Biochemist: Which surface of the phage gp6-like head-tail connector protein from Eubacteriales does this nanobody cover?

The target sequence is: MTAAGRAAEADERLAACKKYMKVDYDEDDELIAGLMQANDAYLSGAGVRREINPAQHDLIVQAMTLQMYDARGADTPQQALETVPPVVRQMLNQLKLRCNYGGADDGGTSG

The starting nanobody is: EVQLVESGGGLVQAGGSLRLSCAASGFDISFARMYWYRQAPGKEREWVAAIFSGGRTKYADSVKGRFTISRDNSKNTVYLQMNSLKPEDTAVYYCNVQALSVSLILEDYWGQGTQVTVSS

A model of the two together, with the target as the first chain:
């Protein structure tokens, strides 16, 4: 992916995240983009590769970004993950398994 | 179910003050973002103020320094203190809450509104 393609994708991801969060003003764009980058880095550090399932990756990032933006005791990605609905953690665990084990999808979630 | 009931509106002279209340039920306001919007006759609804779950507040430029949003978590109620009122503040004021559902959908809930009329 070219640098121009990466910039366009980042703009699209920000717009999608704002739509998810129902933020219809531009004043906080830099803040929201920074929160998204922090969550992207957290998932990457956890072994997630976005290209395996971009839609699921982005939904996780969006939910965590919302919690951090609202400041519901979520100053970090780890804290955000603790405050989102439990299904978010379940999705993250499933995606980590797919990324770590060559994309084998066994639906392994813990209850 | 989520319900929002606004009160505190009325007729006031320019330069006066009013305090609007939004009593919430069916959710805990300490975990939600809360907004005030207003709609003047013949105009689209516009955002006025926000209070986020962490306590951060934001205001539209037209009301900065005159309006203050606050909340009392023990009463599950959000307030809008409106000072130095102007005729252009005349509108129906609506309380709005946005909360993330267990299905990861950010849900919108609205009250029925309270009328504020500022005479010159």
């Amino acid at each position: 992916m070219t640098a121009a393609g990466r910039a366009a994708e980042a703009d699209e991801r920000l717009a999608a995240c704002k739509k998810y969060m129902k933020v219809d003003y531009d004043e906080d764009d830099e803040l929201i983009a920074g929160l998204m980058q922090a969550n992207d880095a957290y998932l990457s550090g956890a072994g997630v590769r976005r290209e395996i399932n971009p839609a699921q990756h982005d939904l996780i990032v969006q939910a965590m970004t919302l919690q951090m933006y609202d400041a519901r005791g979520a100053d970090t990605p780890q804290q955000a993950l603790e405050t989102v609905p439990p299904v978010v953690r379940q999705m993250l665990n499933q995606l980590k398994l797919r990324c770590n084990y060559g994309g084998a999808d066994d639906g392994g979630t813990s209850g | 179910e989520v319900q929002l009931v606004e009160s505190g509106g009325g007729l006031v002279q320019a330069g006066g003050s009013l305090r609007l209340s939004c009593a919430a039920s069916g959710f805990d306001i300490s975990f939600a973002r809360m907004y005030w919007y207003r709609q003047a006759p013949g105009k689209e609804r516009e955002w006025v103020a926000a209070i986020f779950s962490g306590g951060r507040t934001k205001y539209a430029d037209s009301v900065k320094g005159r309006f203050t949003i606050s909340r009392d978590n023990s009463k599950n109620t959000v307030y809008l203190q409106m000072n130095s009122l102007k005729p252009e503040d005349t509108a129906v004021y609506y309380c709005n809450v946005q909360a993330l559902s267990v299905s990861l959908i950010l849900e919108d809930y609205w009250g029925q509104g309270t009328q504020v009329t500022v005479s010159s």

Structural biologist: It covers a hydrophobic helical patch, including target Leu59, Leu66, Val87 and Val88, and polar stretches around target Lys22, Glu27 and Asp70. Numbering is sequential along each chain, with no antibody scheme. All the structures and binding effects we discuss are computed predictions rather than measurements.

Biochemist: Does the nanobody mutant with Ser53Tyr and Gln98Asn represent an improvement in binding?

Structural biologist: No, predicted binding is neither better nor worse. In CDR2, Ser53 hydrogen-bonds to the backbone of target Asp70 and rests against target Arg72; tyrosine gives up those contacts. In CDR3, Asn98 meets target Lys22 as glutamine does. New hydrogen bonds from binder Tyr35 and Tyr37 may offset the losses. The starting design remains the running best.

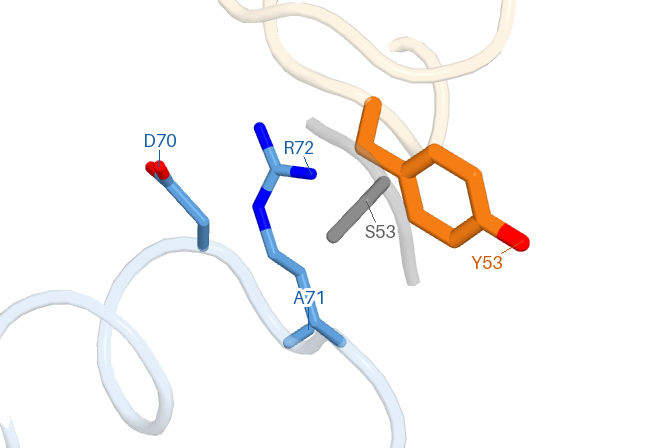
Ser53Tyr beside target Asp70, Ala71 and Arg72, with the old side chain gray, the new one orange and target residues blue. Here and below, any dashes link polar atoms that lie close in one sampled model; the text goes by what most predictions agree on, which may be fewer bonds.

Biochemist: Will the target be bound less tightly after Arg33Tyr?

Structural biologist: Yes, far less tightly, by prediction. Arg33 in CDR1 forms a salt bridge with target Asp70 and a hydrogen bond to the backbone of target Met21. Tyrosine lacks the positive charge, a likely cause, though the mutant cannot be placed reliably on the target. Arginine stays.

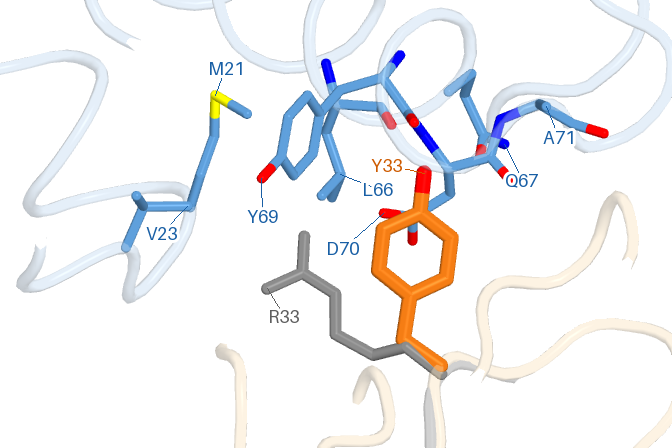
Arg33Tyr laid onto the earlier design's pose, near target Met21 and Asp70.

Biochemist: True or false: Lys58Arg with Leu106Tyr would boost affinity.

Structural biologist: False; computed affinity goes down, so neither is kept. Lys58 in CDR2 pairs with target Glu27 and Asp28, while Leu106 in CDR3 nestles against target Met21, Lys22 and Leu66. Arginine preserves the charge, and tyrosine might crowd its site, but no dependable structure emerges and neither substitution can be blamed alone.

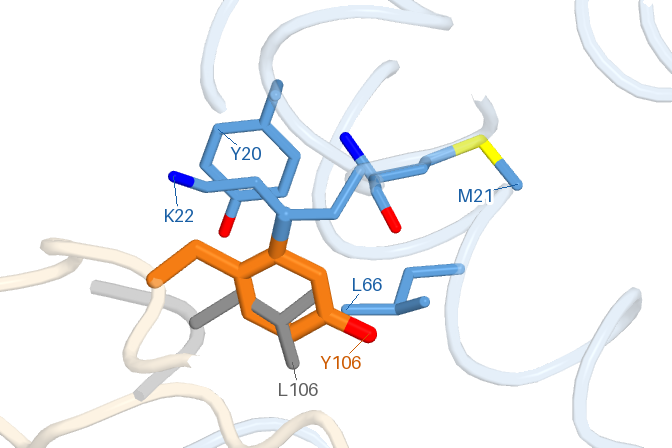
Leu106Tyr beside target Tyr20, Met21, Lys22 and Leu66.

Biochemist: True or false: the mutant with Leu100Ile and Leu104His binds less tightly than the running best.

Structural biologist: True, it is predicted to bind less tightly. Both CDR3 leucines cover hydrophobic surface: Leu100 lies on target Leu66 and Pro85, and Leu104 on target Leu59, Pro85, Val87 and Val88. Polar histidine may suit that patch poorly, and isoleucine branches differently, but the mutant's placement is uncertain. Both leucines stay.

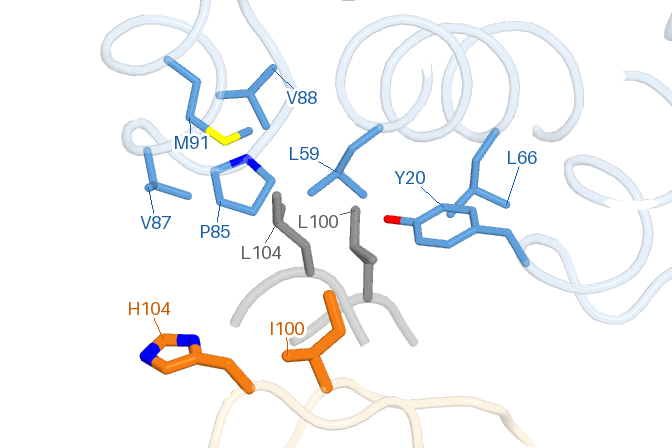
Leu100Ile and Leu104His laid onto the earlier design's pose, near target Leu59, Leu66, Pro85, Val87 and Val88.

Biochemist: After Leu100Phe and Leu106Ile, how well does the nanobody bind?

Structural biologist: Probably about as well as before, the prediction says. Binder Phe100 leans on target Arg72 instead of Leu66 and Pro85. Binder Ile106 touches target Tyr20 and Leu66 but lacks leucine's backbone hydrogen bond to target Lys22. Hydrogen bonds gained elsewhere may balance the exchange, and the running best is unchanged.

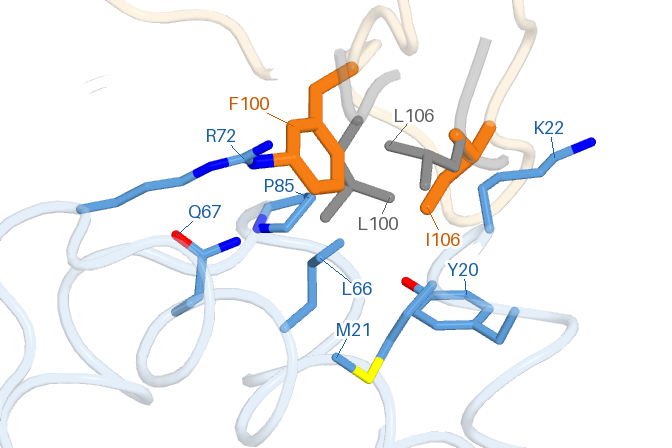
Leu100Phe and Leu106Ile among target Tyr20, Lys22, Leu66, Arg72 and Pro85.

Biochemist: Does Arg56Trp improve binding to the target?

Structural biologist: Yes, it is a predicted improvement. Arg56 in CDR2 hydrogen-bonds to the backbone of target Tyr69. Tryptophan retains that bond, adds one to the backbone of target Asp70, and lies against target Tyr69, Asp70 and Arg72. Its broad ring apparently outweighs losing binder Phe52's contact with target Tyr69 and binder Lys58's salt bridge with target Asp28. This mutant becomes the running best.

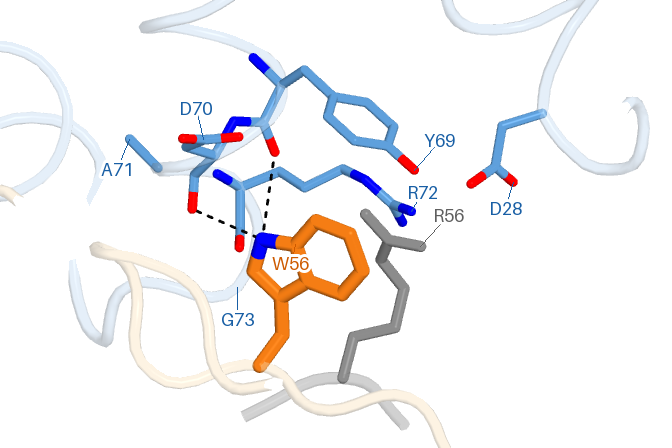
Arg56Trp beside target Tyr69, Asp70 and Arg72.

Biochemist: Will the target be held less tightly after Phe52Tyr and Lys58Arg?

Structural biologist: No, about equally tightly in the model. Either ring at CDR2 position 52 sits against target Asp70, so the added hydroxyl has no evident job. Binder Arg58 only grazes target Tyr25, where lysine makes fuller contact. Neither substitution is carried forward.

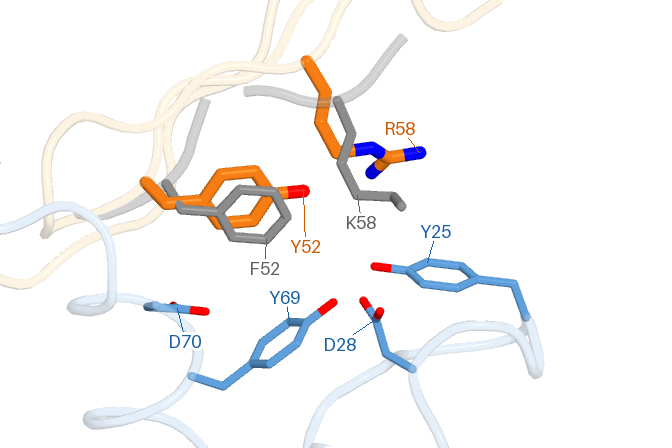
Phe52Tyr and Lys58Arg near target Tyr25, Asp28, Tyr69 and Asp70.

Biochemist: True or false: Leu100Ala would raise the binder's affinity.

Structural biologist: False; predicted affinity falls. Leucine reaches target Leu66 and Pro85, whereas alanine's methyl group scarcely brushes them. Because this substitution comes alone, it suggests that hydrophobic bulk at this position contributes to the interface. Leucine is retained.

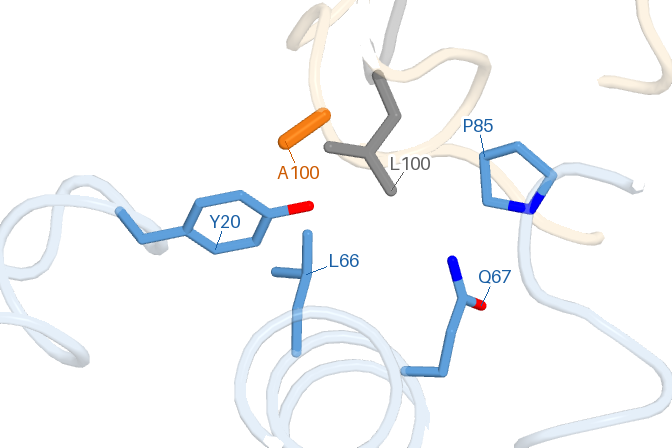
Leu100Ala near target Tyr20, Leu66 and Pro85.

Biochemist: True or false: the Arg33Trp mutant binds less tightly than the running best.

Structural biologist: True, and the computed loss is large, so it is set aside. There is no trustworthy pose to inspect. Still, tryptophan, like tyrosine, cannot replace the salt bridge to target Asp70. Lost charge, an awkwardly bulky ring, or both could explain the two results.

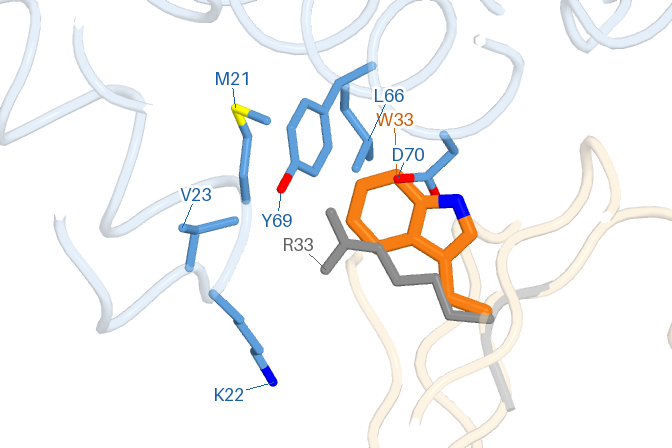
Arg33Trp laid onto the earlier design's pose, near target Met21, Lys22 and Asp70.

Biochemist: After Lys58Arg and Leu106Ile together, how well does it bind?

Structural biologist: Probably better than before, by prediction, and both join Trp56 in the running best. Binder Arg58 keeps lysine's contact with target Tyr25 and adds a salt bridge to target Glu27. Binder Ile106 still covers target Met21, Lys22 and Leu66, without the backbone hydrogen bond. Elsewhere, binder Leu104 reaches target Ala63, while binder Asp108 loses its salt bridge to target Lys22. Both substitutions appear in earlier pairs that bring no gain, so context seems to matter.

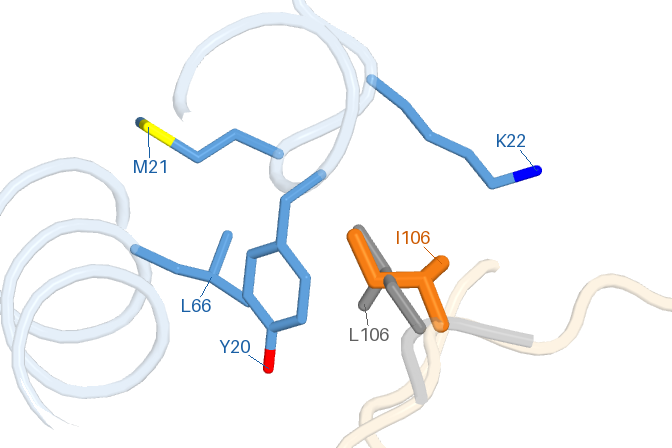
Leu106Ile beside target Tyr20, Met21, Lys22 and Leu66.

Biochemist: Is the mutant with Gln98Leu and Val102Pro an improvement?

Structural biologist: Yes, modelled binding improves, and both enter the running best. Binder Gln98 hardly reaches target Lys22 in this background, whereas leucine settles against it, plausibly along the lysine's hydrocarbon stem. Binder Pro102 only skims target Pro85 and Val87, little more than valine does, but might stiffen CDR3. Binder Leu100 and Leu104 gain contact with target Pro85 as some other contacts slip. The credit belongs to the pair.

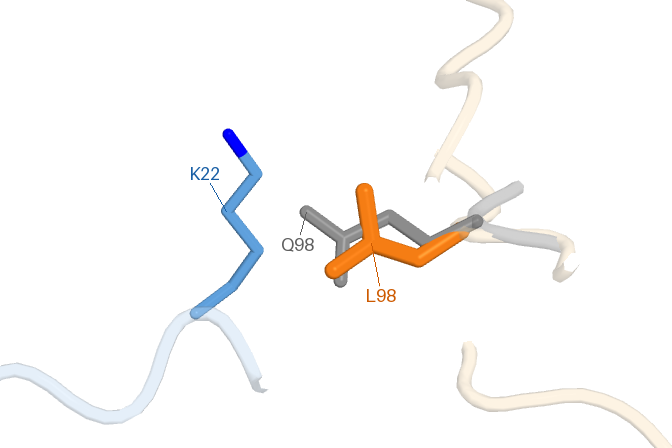
Gln98Leu beside target Lys22.

Biochemist: Will the target be bound less tightly after the reversion Ile106Leu?

Structural biologist: No, it is expected to be bound about equally tightly. Isoleucine now rests on target Lys22, and leucine adds target Met21 and Leu66. The extra contacts bring no clear benefit, suggesting that either aliphatic side chain serves here. Isoleucine stays.

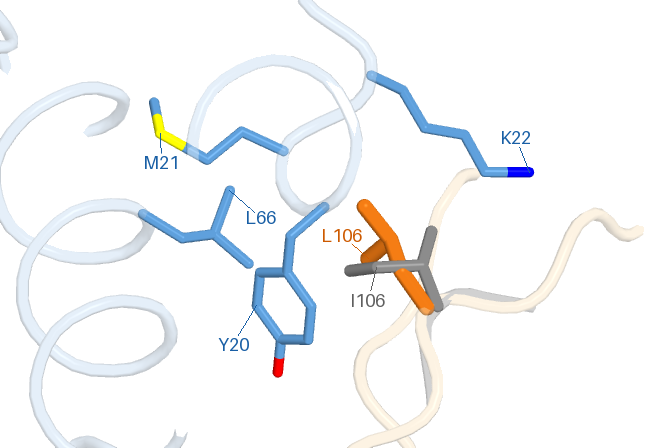
Ile106Leu beside target Met21, Lys22 and Leu66.

Biochemist: True or false: Phe31Asn would boost affinity.

Structural biologist: False; predicted affinity drops sharply, and phenylalanine stays. This CDR1 residue touches target Arg72 in the starting design, but neither it nor asparagine has a steady target contact now, so the contacts do not explain the loss. Perhaps the ring supports the shape of the loop carrying binder Arg33.

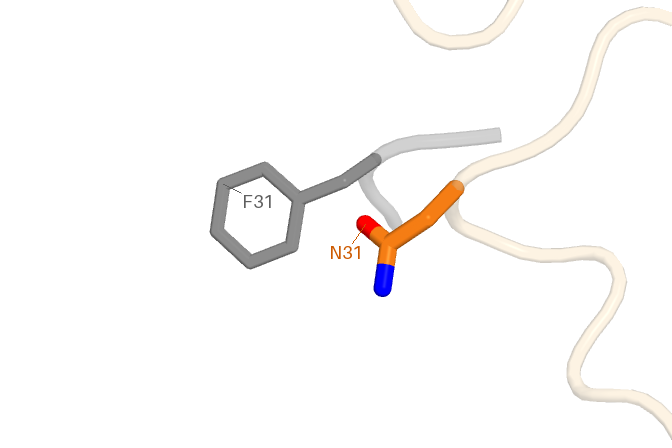
Phe31Asn, with no target residue close enough to be drawn.

Biochemist: True or false: with Asp28Thr and Ile106Leu, the nanobody binds less tightly than the running best.

Structural biologist: False; computed binding is roughly equal. The binder's own Asp28, in CDR1, makes no lasting contact with the target, and neither does threonine. Binder Leu106 again adds target Met21 and Leu66 without an evident advantage. Neither substitution is adopted.

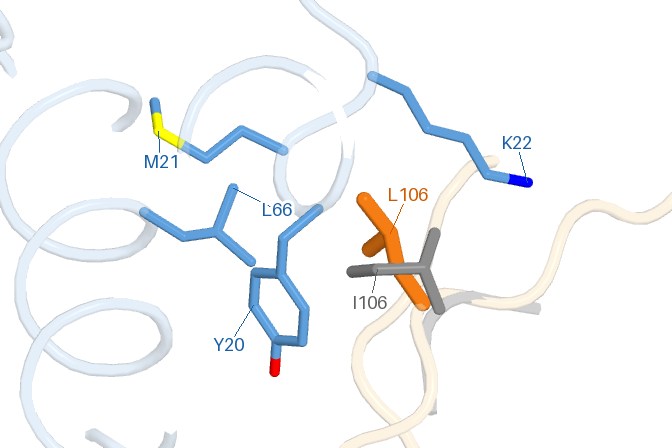
Ile106Leu among target Tyr20, Met21, Lys22 and Leu66.

Biochemist: How well does the nanobody bind after Gly54Thr?

Structural biologist: Probably far less well, according to the prediction. Gly54 in CDR2 makes a backbone-to-backbone hydrogen bond with target Asp70; threonine loses it and merely brushes target Ala71. Binder Phe52 also loses target Asp70, and binder Trp56 loses target Tyr69. Glycine may allow a close approach or a backbone turn that a branched side chain disrupts, and it stays.

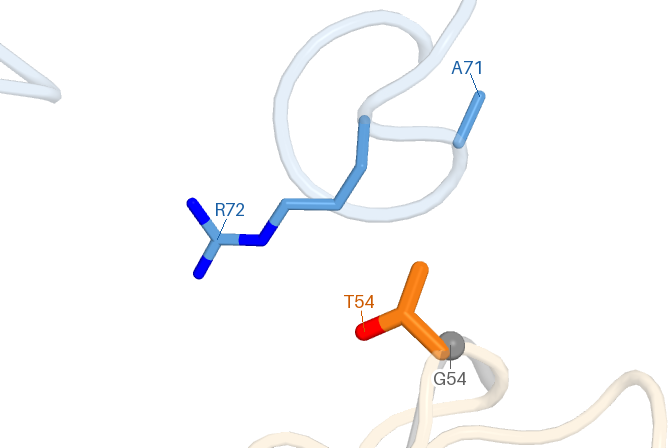
Gly54Thr near target Ala71 and Arg72, with the old binder laid onto the new pose.

Biochemist: Does Leu98Phe represent an improvement?

Structural biologist: No, predicted binding stays about level. The larger ring keeps target Lys22 and reaches target Met21 and Leu66. However, binder Arg58 loses its salt bridge, binder Leu104 its backbone hydrogen bond to target Tyr20, and binder Ile106 its contact with target Lys22. Gains and losses seem to cancel, and leucine remains.

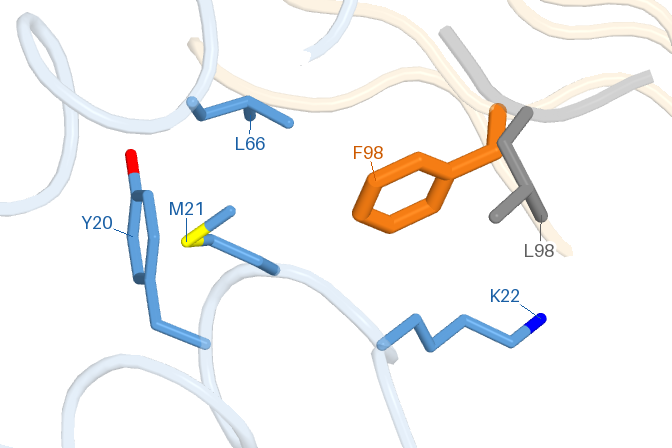
Leu98Phe beside target Tyr20, Met21, Lys22 and Leu66.

Biochemist: Will the target be bound less tightly after Arg58Leu?

Structural biologist: Yes, far less tightly in the model. Leucine still lies against target Tyr25 but cannot form the salt bridge with target Glu27, and binder Arg33 loses its hydrogen bond to the backbone of target Lys22. This acidic edge appears to need a positive partner, so arginine is kept.

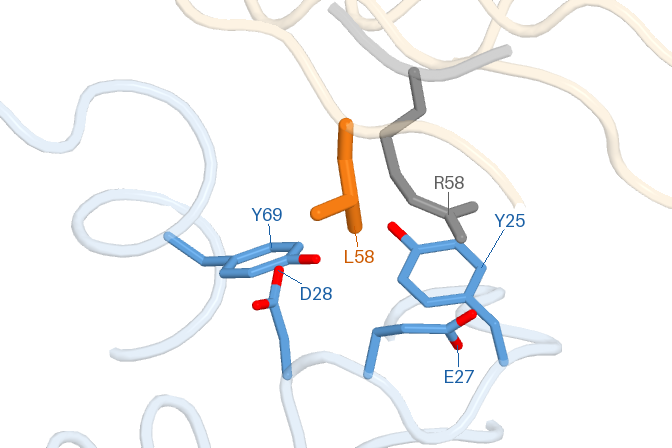
Arg58Leu near target Tyr25, Glu27 and Asp28.

Biochemist: Which design comes out best overall?

Structural biologist: The one carrying Arg56Trp, Lys58Arg, Gln98Leu, Val102Pro and Leu106Ile. It is predicted to bind far better than the start, with moderate confidence in the modelled interface.

Its sequence is: EVQLVESGGGLVQAGGSLRLSCAASGFDISFARMYWYRQAPGKEREWVAAIFSGGWTRYADSVKGRFTISRDNSKNTVYLQMNSLKPEDTAVYYCNVLALSPSLIIEDYWGQGTQVTVSS

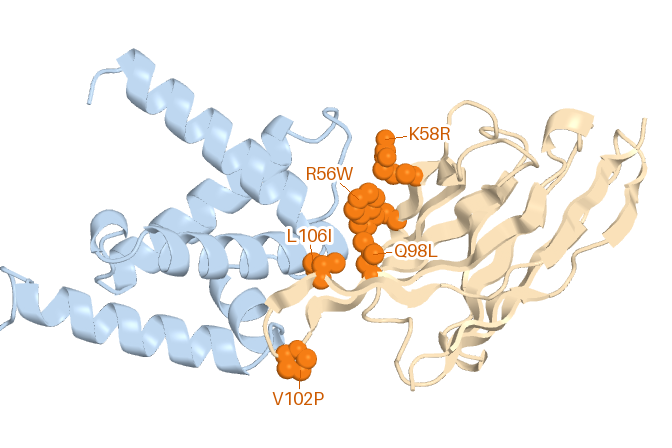
The whole final complex, with the target pale blue, the binder pale orange and side chains that differ from the start as orange spheres.

Biochemist: What does this target want from a binder?

Structural biologist: The predictions favor positive side chains at binder positions 33 and 58, facing target Asp70 and Glu27. In CDR2, they favor tryptophan at 56, spread over target Tyr69, Asp70 and Arg72, and glycine at 54, bonded to the target backbone.

In CDR3, they favor hydrophobic side chains: Leu100 on target Leu66 and Pro85, Leu104 on the patch around target Val87 and Val88, and isoleucine or leucine at 106 beside target Lys22. Binder Leu98 and Pro102 are favored as a pair, and the case for Leu104 rests on its contacts and a double mutant.

They argue against tyrosine or tryptophan at binder position 33, threonine at 54, leucine at 58 and alanine at 100. They also favor keeping binder Phe31, since a residue without steady target contacts can still be costly to replace.